Student: The target is a DUF1249 domain-containing protein from Gammaproteobacteria.

Target sequence: MNFSAAETTAKLQQRERSLFMRKLVRHNLTSLMGLYEENSSLLFRLIPEIRSLEVGSEQQLENPLPLILKIQEQSPYTTTLNLTHRFIGESGEEEEPSAKIRLYYDSDQAEVLSMSQGESLRSFLSLIKSGEENLDARWRLNLFLNHWLRYCLEQGYQF

Starting minibinder: MKKLTKEEIKKILKKLIKEKREEIKEELKEKIKEAKEKGIPINLDKIQKKKLDLYFLEVFYNQV

Co-folded model of the target and the binder:
């Protein structure tokens, strides 16, 4: 007794999707902790004096695109900051991306508390995952931050 | 309702990347024309922002 070629192909595609979903779930969990640690490291490279900056202080780097850093909270174990690109858009001055980020010095981690994104990037992120679930959403935001920080370092930004 | 496959996502991203590259090209042409006609400096903020957006599209294409 033999399965048809079409039935065999469908079973292989279903198995491949199941394996992909398991890898994605595993990637989200493991990668999230790694992203927190890596983002902390990248932030220290971008802002070497981050722990000594005053609450309410604001710094701006101009090129290639204005990048603004504002310190919102400081404590012995945490910093909360905003990182924002500002640019002249269709309606005048716009701010995007813009992220509220918290660093935890006892664990050397940083996480995104909130973020705004450009319309095309936001649309792409929604195509990858449509649901608003804890790990998937946090993973996507912190992956976005990771690559944004890498872009900033590649362009030569340093506060 | 159905989730997109890895290949379908890559196709969408590839299309978006091509579109973004064309947007950047056309925006630059328009800015150069405007600067010549009005004798003003070119502000590149929008082009630089589109390049940032393109950077992310290319990164996500490689990670899918």
């Amino acid at each position: 007794m033999n399965f048809s070629a079409a039935e065999t192909t469908a079973k292989l595609q279903q198995r491949e999707r199941s394996l992909f979903m398991r890898k994605l779930v595993r990637h989200n969990l493991t990668s999230l902790m790694g992203l927190y640690e890596e983002n902390s490291s990248l932030l220290f490279r971008l802002i070497p004096e981050i722990r000594s900056l005053e609450v309410g202080s604001e710094q701006q780097l101009e090129n290639p695109l204005p990048l603004i850093l504002k310190i919102q909270e400081q404590s012995p174990y945490t910093t909360t900051l905003n990182l924002t690109h500002r640019f002249i858009g269709e309606s005048g001055e716009e701010e995007e991306p813009s992220a509220k980020i918290r660093l935890y010095y006892d664990s050397d981690q940083a996480e995104v508390l909130s973020m705004s994104q450009g319309e095309s990037l936001r649309s792409f992120l929604s195509l990858i995952k449509s649901g608003e679930e804890n790990l998937d959403a946090r993973w996507r935001l912190n992956l976005f931050l990771n690559h944004w920080l890498r872009y900033c370092l590649e362009q030569g930004y340093q506060f | 309702m159905k989730k997109l496959t890895k290949e379908e996502i890559k196709k969408i991203l590839k299309k978006l990347i091509k579109e973004k590259r064309e947007e950047i090209k056309e925006e630059l042409k328009e800015k150069i024309k405007e600067a010549k006609e009005k004798g003003i400096p070119i502000n590149l903020d929008k082009i630089q922002k589109k390049k940032l957006d393109l950077y992310f599209l290319e990164v996500f294409y490689n990670q899918v």

Every structure and binding outcome here is computed, not measured.

The first trial is V64L, at the binder's last residue, where valine has no steady target contact. Would you rate it positive, negative or null for predicted affinity?

Tutor: Null, most likely, so the starting design remains the baseline. Leu64 finds no lasting partner either, although the pose shifts and binder Leu13 trades target Phe124 for Leu127.

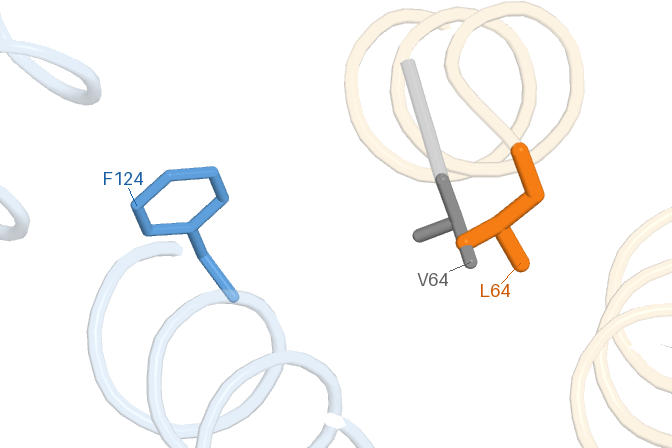
V64L is shown near target Phe124, with the old side chain gray, the new one orange and target residues blue. Each close-up shows one of several predicted models, with close polar atoms joined by dashes; the description keeps to bonds found in a majority of the models.

Student: Binder Phe56, in the second helix, rests against target Leu121, Phe144, His147 and Trp148. Is the F56Y variant predicted to be the better binder?

Tutor: No, it is predicted to be far worse, with no reliable placement on the target. Tyrosine adds only a hydroxyl, but this largely hydrophobic site may offer it neither room nor a hydrogen-bond partner.

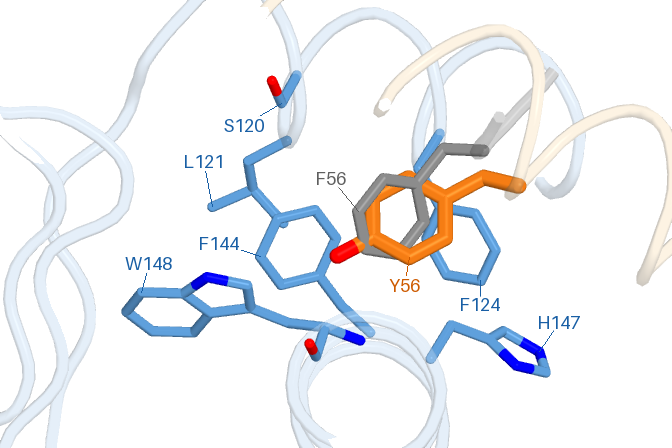
F56Y is shown with target Leu121, Phe124, Phe144, His147 and Trp148.

Student: Binder Gln48, in the same helix, lies against Pro64 in a target loop. Does Q48F favour or disfavour modelled binding?

Tutor: It disfavours it, and the pose becomes uncertain. A rigid aromatic ring may fit beside that loop less easily than a slender, flexible glutamine.

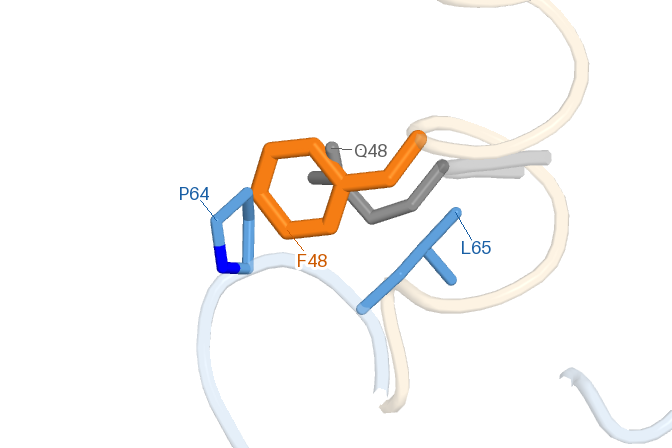
Q48F is shown with target Pro64 and Leu65.

Student: Leu13, in the binder's first helix, touches target Phe124. What happens to predicted binding with L13K?

Tutor: It probably deteriorates, and no dependable pose emerges. A charge is likely unwelcome at this hydrophobic spot, and leucine may also help hold the binder's helices together.

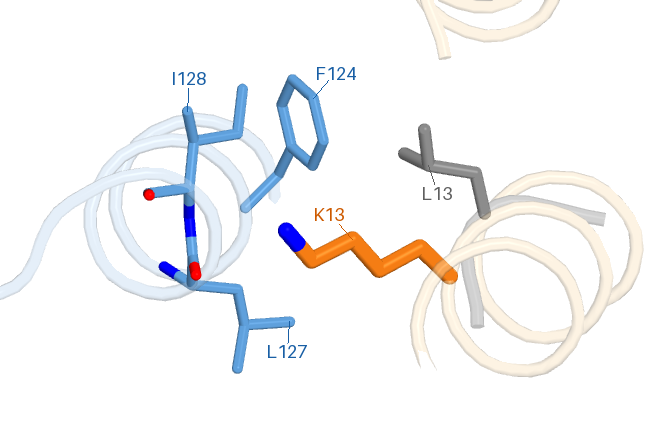
L13K is overlaid on the earlier pose, with target Phe124, Leu127 and Ile128.

Student: Binder Gln48 contacts target Pro64, and binder Tyr55 leans on target His147 and Tyr151. What's the predicted outcome of Q48E with Y55F?

Tutor: A reduction, with the binder's position left in doubt. One change puts a charge beside a nonpolar loop patch and the other removes a hydroxyl, but this trial cannot separate their effects.

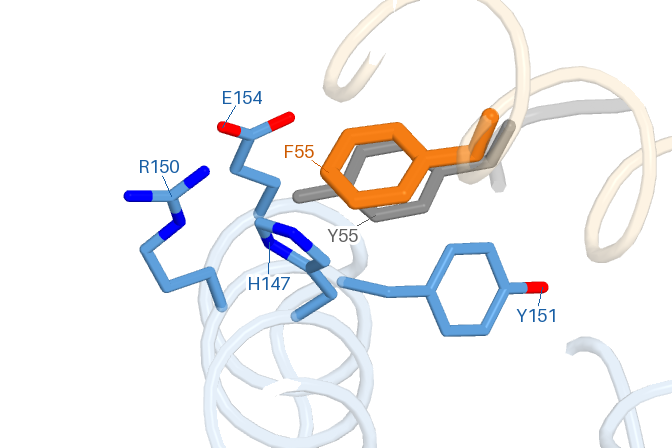
Y55F is shown with target His147, Arg150, Tyr151 and Glu154.

Student: Next come K46E, Y55E and F60V. Binder Lys46 forms a salt bridge with target Glu90, Tyr55 meets target His147 and Tyr151, and Phe60 covers target Phe124, Leu125, Leu143 and Phe144. How do you rate the set for predicted affinity?

Tutor: Strongly negative, most likely, and without a credible pose. Glu46 could repel target Glu90, while losing both rings removes much hydrophobic surface. Any of these could contribute.

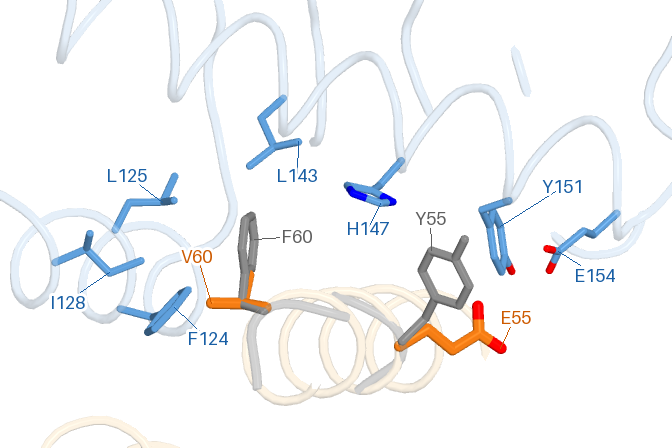
Y55E and F60V are overlaid on the earlier pose, with target Phe124, Leu125, Leu143, His147 and Tyr151.

Student: Binder Gln63 hydrogen-bonds to target His147, which binder Tyr55 also touches. Is the variant with Y55L and Q63I predicted to bind better?

Tutor: No, it is predicted to bind worse, and its placement is unresolved. Isoleucine cannot make that side-chain hydrogen bond, and leucine lacks a flat ring to lay against target Tyr151. Either loss might matter.

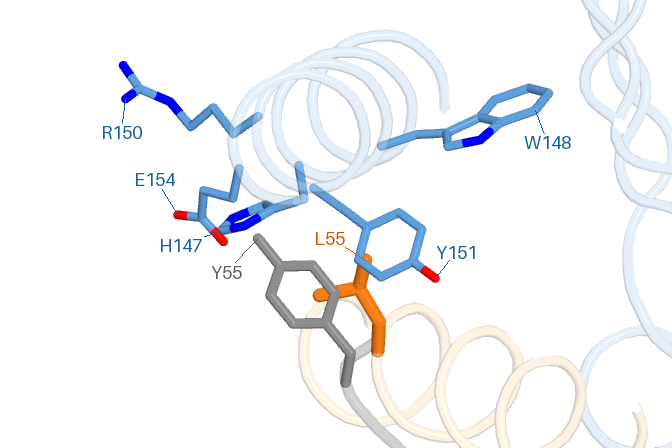
Y55L is shown with target His147, Arg150, Tyr151 and Glu154.

Student: Now Y55L comes with T5H and D45R. Besides the Tyr55 contacts, binder Asp45 touches target Leu65 and Phe87 and hydrogen-bonds to the backbone of target Ile88. Thr5, in a binder loop, has no steady partner. Does this set favour or disfavour predicted binding?

Tutor: It disfavours it, leaving no trustworthy pose. Aspartate can accept a hydrogen bond from a backbone amide, which arginine's side chain cannot. That is a plausible cost, though Y55L is present in both of these weaker variants.

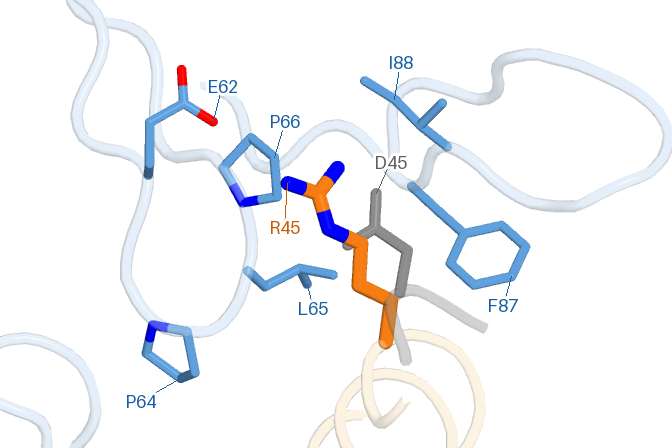
D45R is shown with target Pro64, Leu65, Phe87 and Ile88.

Student: Binder Leu4 touches target Leu127, Asp53 sits near the like-charged target Glu96, and Val59 meets target His147. What happens to modelled binding with L4A, D53F and V59L?

Tutor: It probably deteriorates sharply, and the binder finds no convincing position. Any relief of charge repulsion may be outweighed by trimming Leu4 or crowding the second helix's binding face. The baseline is still the starting design.

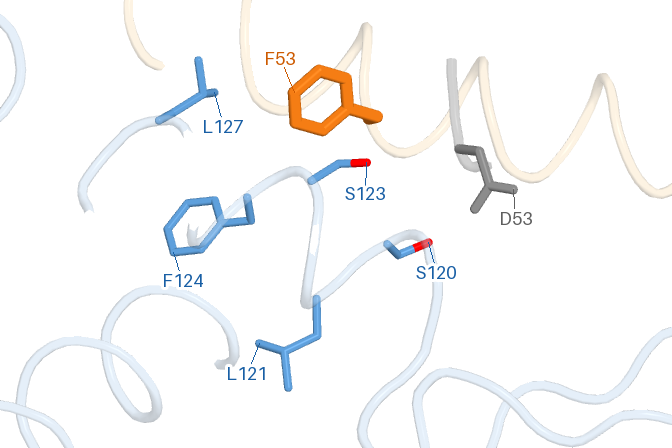
D53F is shown with target Ser120, Leu121, Ser123, Phe124 and Leu127.

Student: What's the predicted outcome of E30K, K46M and Y55F together? Glu30, in the binder's first helix, has no steady contact, Lys46 pairs with target Glu90, and Tyr55 lies against target His147 and Tyr151.

Tutor: An improvement, and all three enter the baseline. The pose shifts: Met46 settles against target Phe87 and Gly89, and Phe55 against target Arg150, Tyr151 and Glu154. Binder Lys49 gains a hydrogen bond to target Ser120, and Leu13 moves to target Leu127, while Lys30 has no steady partner.

Nonpolar contact at position 46 may repay the lost salt bridge, but no change can claim the gain alone. Since Phe55 is tolerated here, Q48E looks the likelier culprit in the earlier pair.

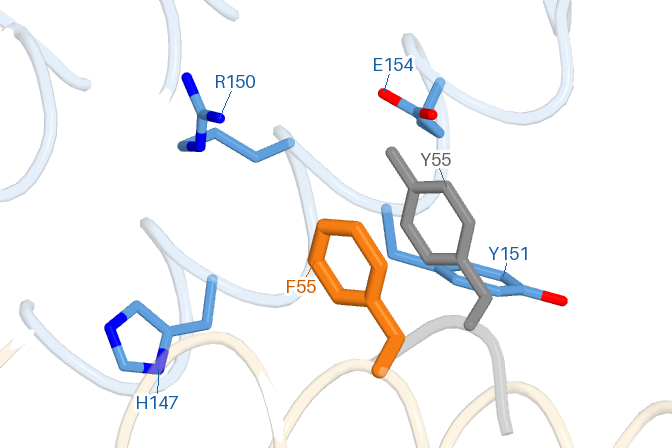
Y55F is shown with target His147, Arg150, Tyr151 and Glu154.

Student: Ile9, in the binder's first helix, has no steady target contact. Rate I9K as positive, negative or null for predicted affinity.

Tutor: Positive, most likely, and it joins the baseline. Lys9 shows no steady contact in this model either, so the contacts don't explain the gain. Attraction to the target's acidic loop at Glu132 and Glu133 is one possibility.

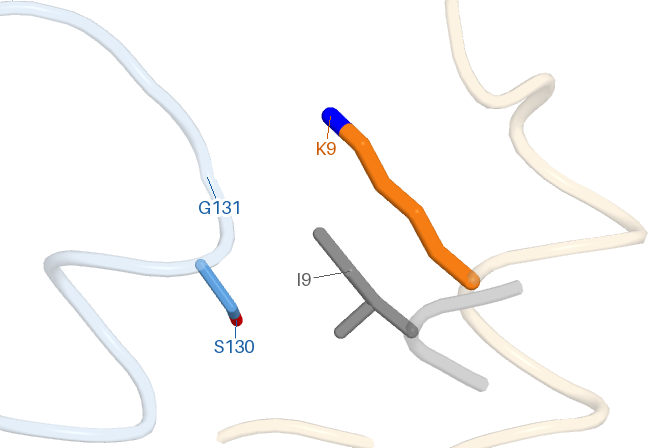
I9K is shown with target Ser130 and Gly131.

Student: Binder Gln48 now touches target Pro64 and Leu65, Leu52 touches target Tyr151, and Phe56 touches target Phe144, His147 and Trp148. Is a variant with Q48I, L52S and F56W predicted to be the better binder?

Tutor: No, it is predicted to be far worse, with no settled pose. Serine gives up leucine's hydrophobic surface, tryptophan may overfill its site, and isoleucine brings branching beside the target loop. Their shares are unknown.

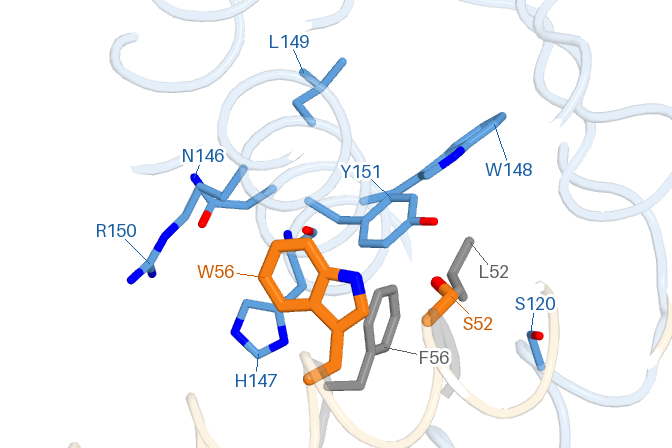
F56W and L52S are overlaid on the earlier pose, with target Ser120, His147, Trp148 and Tyr151.

Student: Take L52F alone, replacing the binder leucine against target Tyr151. Does it favour or disfavour predicted binding?

Tutor: It strongly disfavours it. Yet Phe52 reaches target Pro97, Ser120 and Trp148 as well as Tyr151, and binder Lys9 gains a salt bridge to target Glu132. Those contacts don't account for the loss. Perhaps the ring strains the fit, since touching more residues need not mean fitting better.

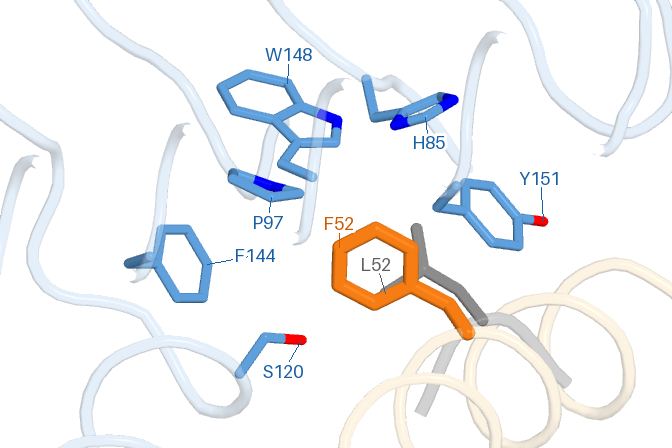
L52F is shown with target Pro97, Ser120, Trp148 and Tyr151.

Student: Binder Leu13 rests on target Leu127, and Phe56 on target Phe144, His147 and Trp148. What happens to predicted binding with L13Q and F56W?

Tutor: It probably deteriorates badly, and the docking is unreliable. Neither change is isolated, but both echo earlier single changes that fared poorly: a polar residue at position 13 and a larger ring at 56.

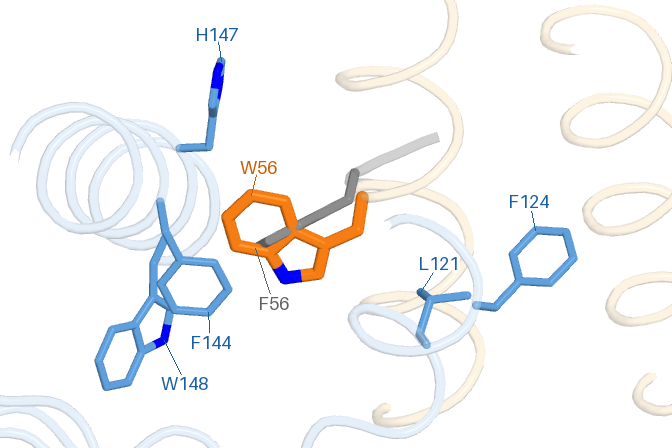
F56W is shown with target Leu121, Phe124, Phe144, His147 and Trp148.

Student: What's the modelled outcome of F56I with V59N? Binder Phe56 has those same neighbours, and Val59 touches target His147.

Tutor: An improvement, so both are carried forward. Ile56 contacts target Phe124, Phe144 and His147, and Asn59 hydrogen-bonds to His147. Binder Asp53 also loses an unfavourable approach to target Glu119. A compact hydrophobic residue at 56 may sit more comfortably, consistent with the tyrosine and tryptophan results, though Asn59 could equally supply the gain.

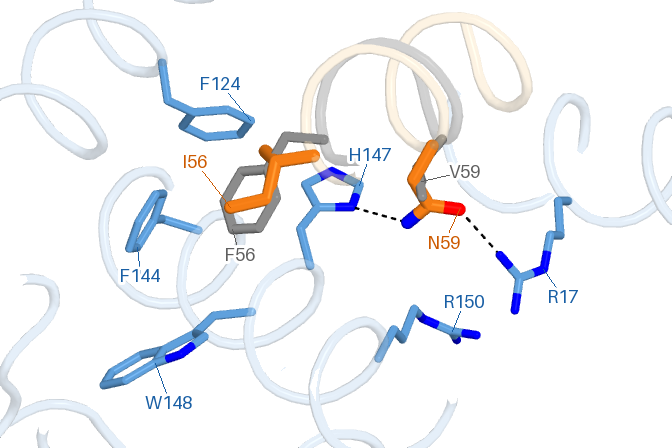
F56I and V59N are shown with target Phe124, Phe144, His147 and Trp148.

Student: In this baseline, binder Lys30 forms a salt bridge with target Glu90. How do you rate K30N for predicted affinity?

Tutor: Null, most likely, so Lys30 stays. Asn30 has no lasting target contact, which suggests the bridge is worth little. Exposed charge pairs often are, because water competes for both partners.

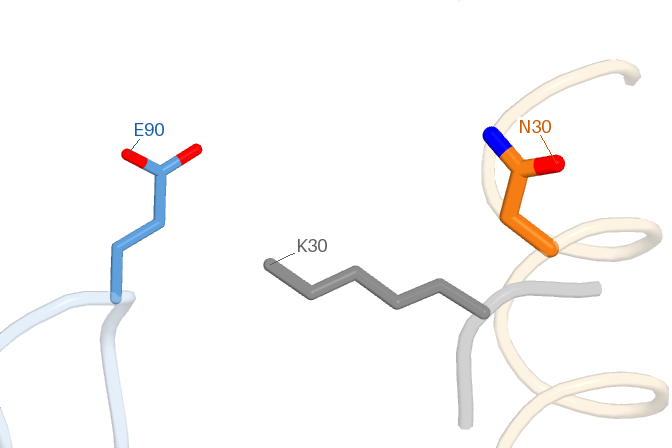
K30N is shown with target Glu90.

Student: Binder Lys3, in a loop, grazes target Gly131. Lys9 now touches Gly131 too and pairs with target Glu133, while Gln48 lies against target Pro64 and Leu65. Is the variant with K3T, K9S and Q48M predicted to bind better?

Tutor: No, it is predicted to bind much worse. Thr3 and Ser9 make no steady contacts, and Met48 keeps only Leu65. The pose shifts, with binder Leu13 and Phe60 both leaving target Leu127. Removing positive charge near the acidic loop may hurt, but so may replacing Gln48.

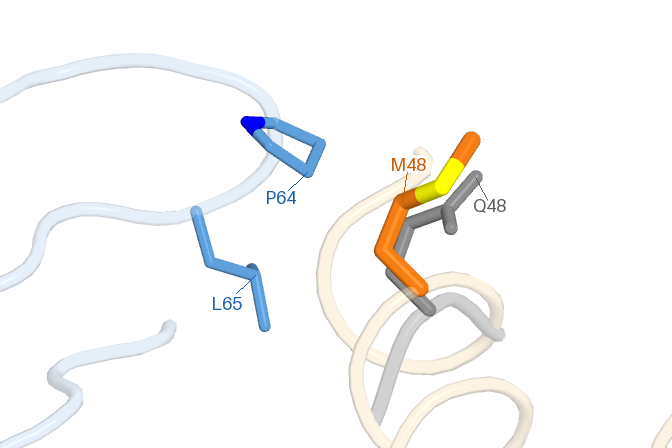
Q48M is shown with target Pro64 and Leu65.

Student: Phe60, late in the binder's second helix, now contacts target Leu127, Ile128 and His147. Does F60M favour or disfavour predicted binding?

Tutor: It favours it, and becomes part of the baseline. Met60 lies against target Phe124, Leu127 and His147, although binder Leu13 loses its Leu127 contact. Methionine probably offers enough hydrophobic reach while bending to the surface more readily than a ring.

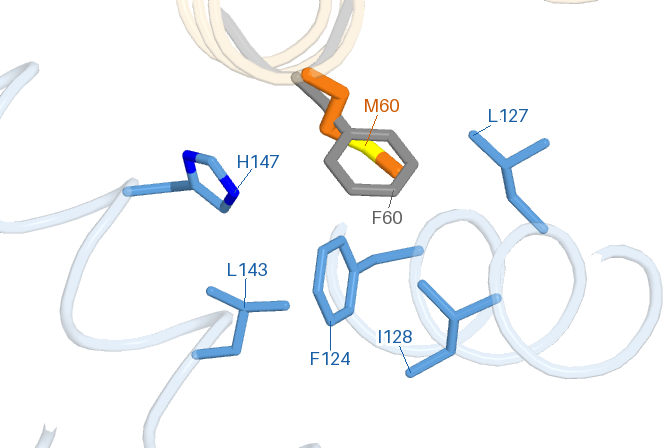
F60M is shown with target Phe124, Leu127, Ile128, Leu143 and His147.

Student: Which design is best overall?

Tutor: The one from that last trial, carrying I9K, E30K, K46M, Y55F, F56I, V59N and F60M. It is predicted to bind far better than the starting design, with a confidently modelled interface.

Final sequence: MKKLTKEEKKKILKKLIKEKREEIKEELKKKIKEAKEKGIPINLDMIQKKKLDLFILENMYNQV

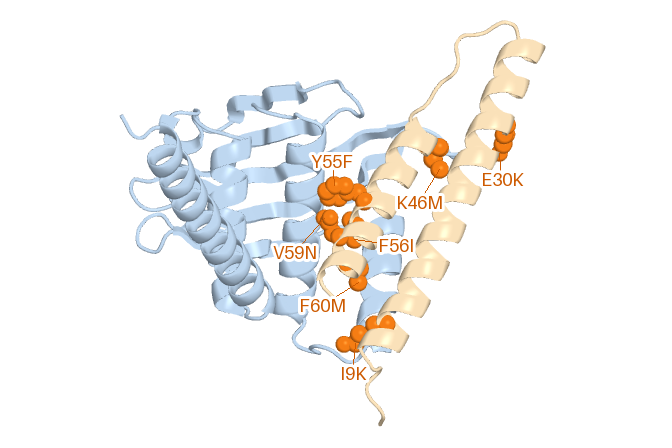
The final complex is shown with the target pale blue, the binder pale orange and the side chains that differ from the start as orange spheres.

Student: What does this target want from a binder?

Tutor: The predictions favour an interface carried by the binder's second helix, with hydrophobic side chains of the right size. Ile56 and Met60 cover the target patch of Phe124, Leu127, Phe144 and His147. Leu52 and Phe55 meet target Tyr151, and Met46 meets target Phe87 and Gly89.

Polar binder residues complete that face. Asp45 bonds to the backbone of target Ile88, Gln48 lies against target Pro64 and Leu65, Lys49 pairs with target Glu96, and both Lys49 and Asp53 hydrogen-bond to target Ser120. From the first helix, Lys9 reaches target Glu133 and Leu16 touches target Leu127. Asn59 is compatible, though its hydrogen bond does not persist in the final model.

The predictions argue most directly against phenylalanine at binder positions 48 and 52, tyrosine at 56 and lysine at 13. Evidence from combined changes also cautions against tryptophan at 56, losing the ring at 55, and other replacements for Gln48. Overall, they favour a close fit over added bulk.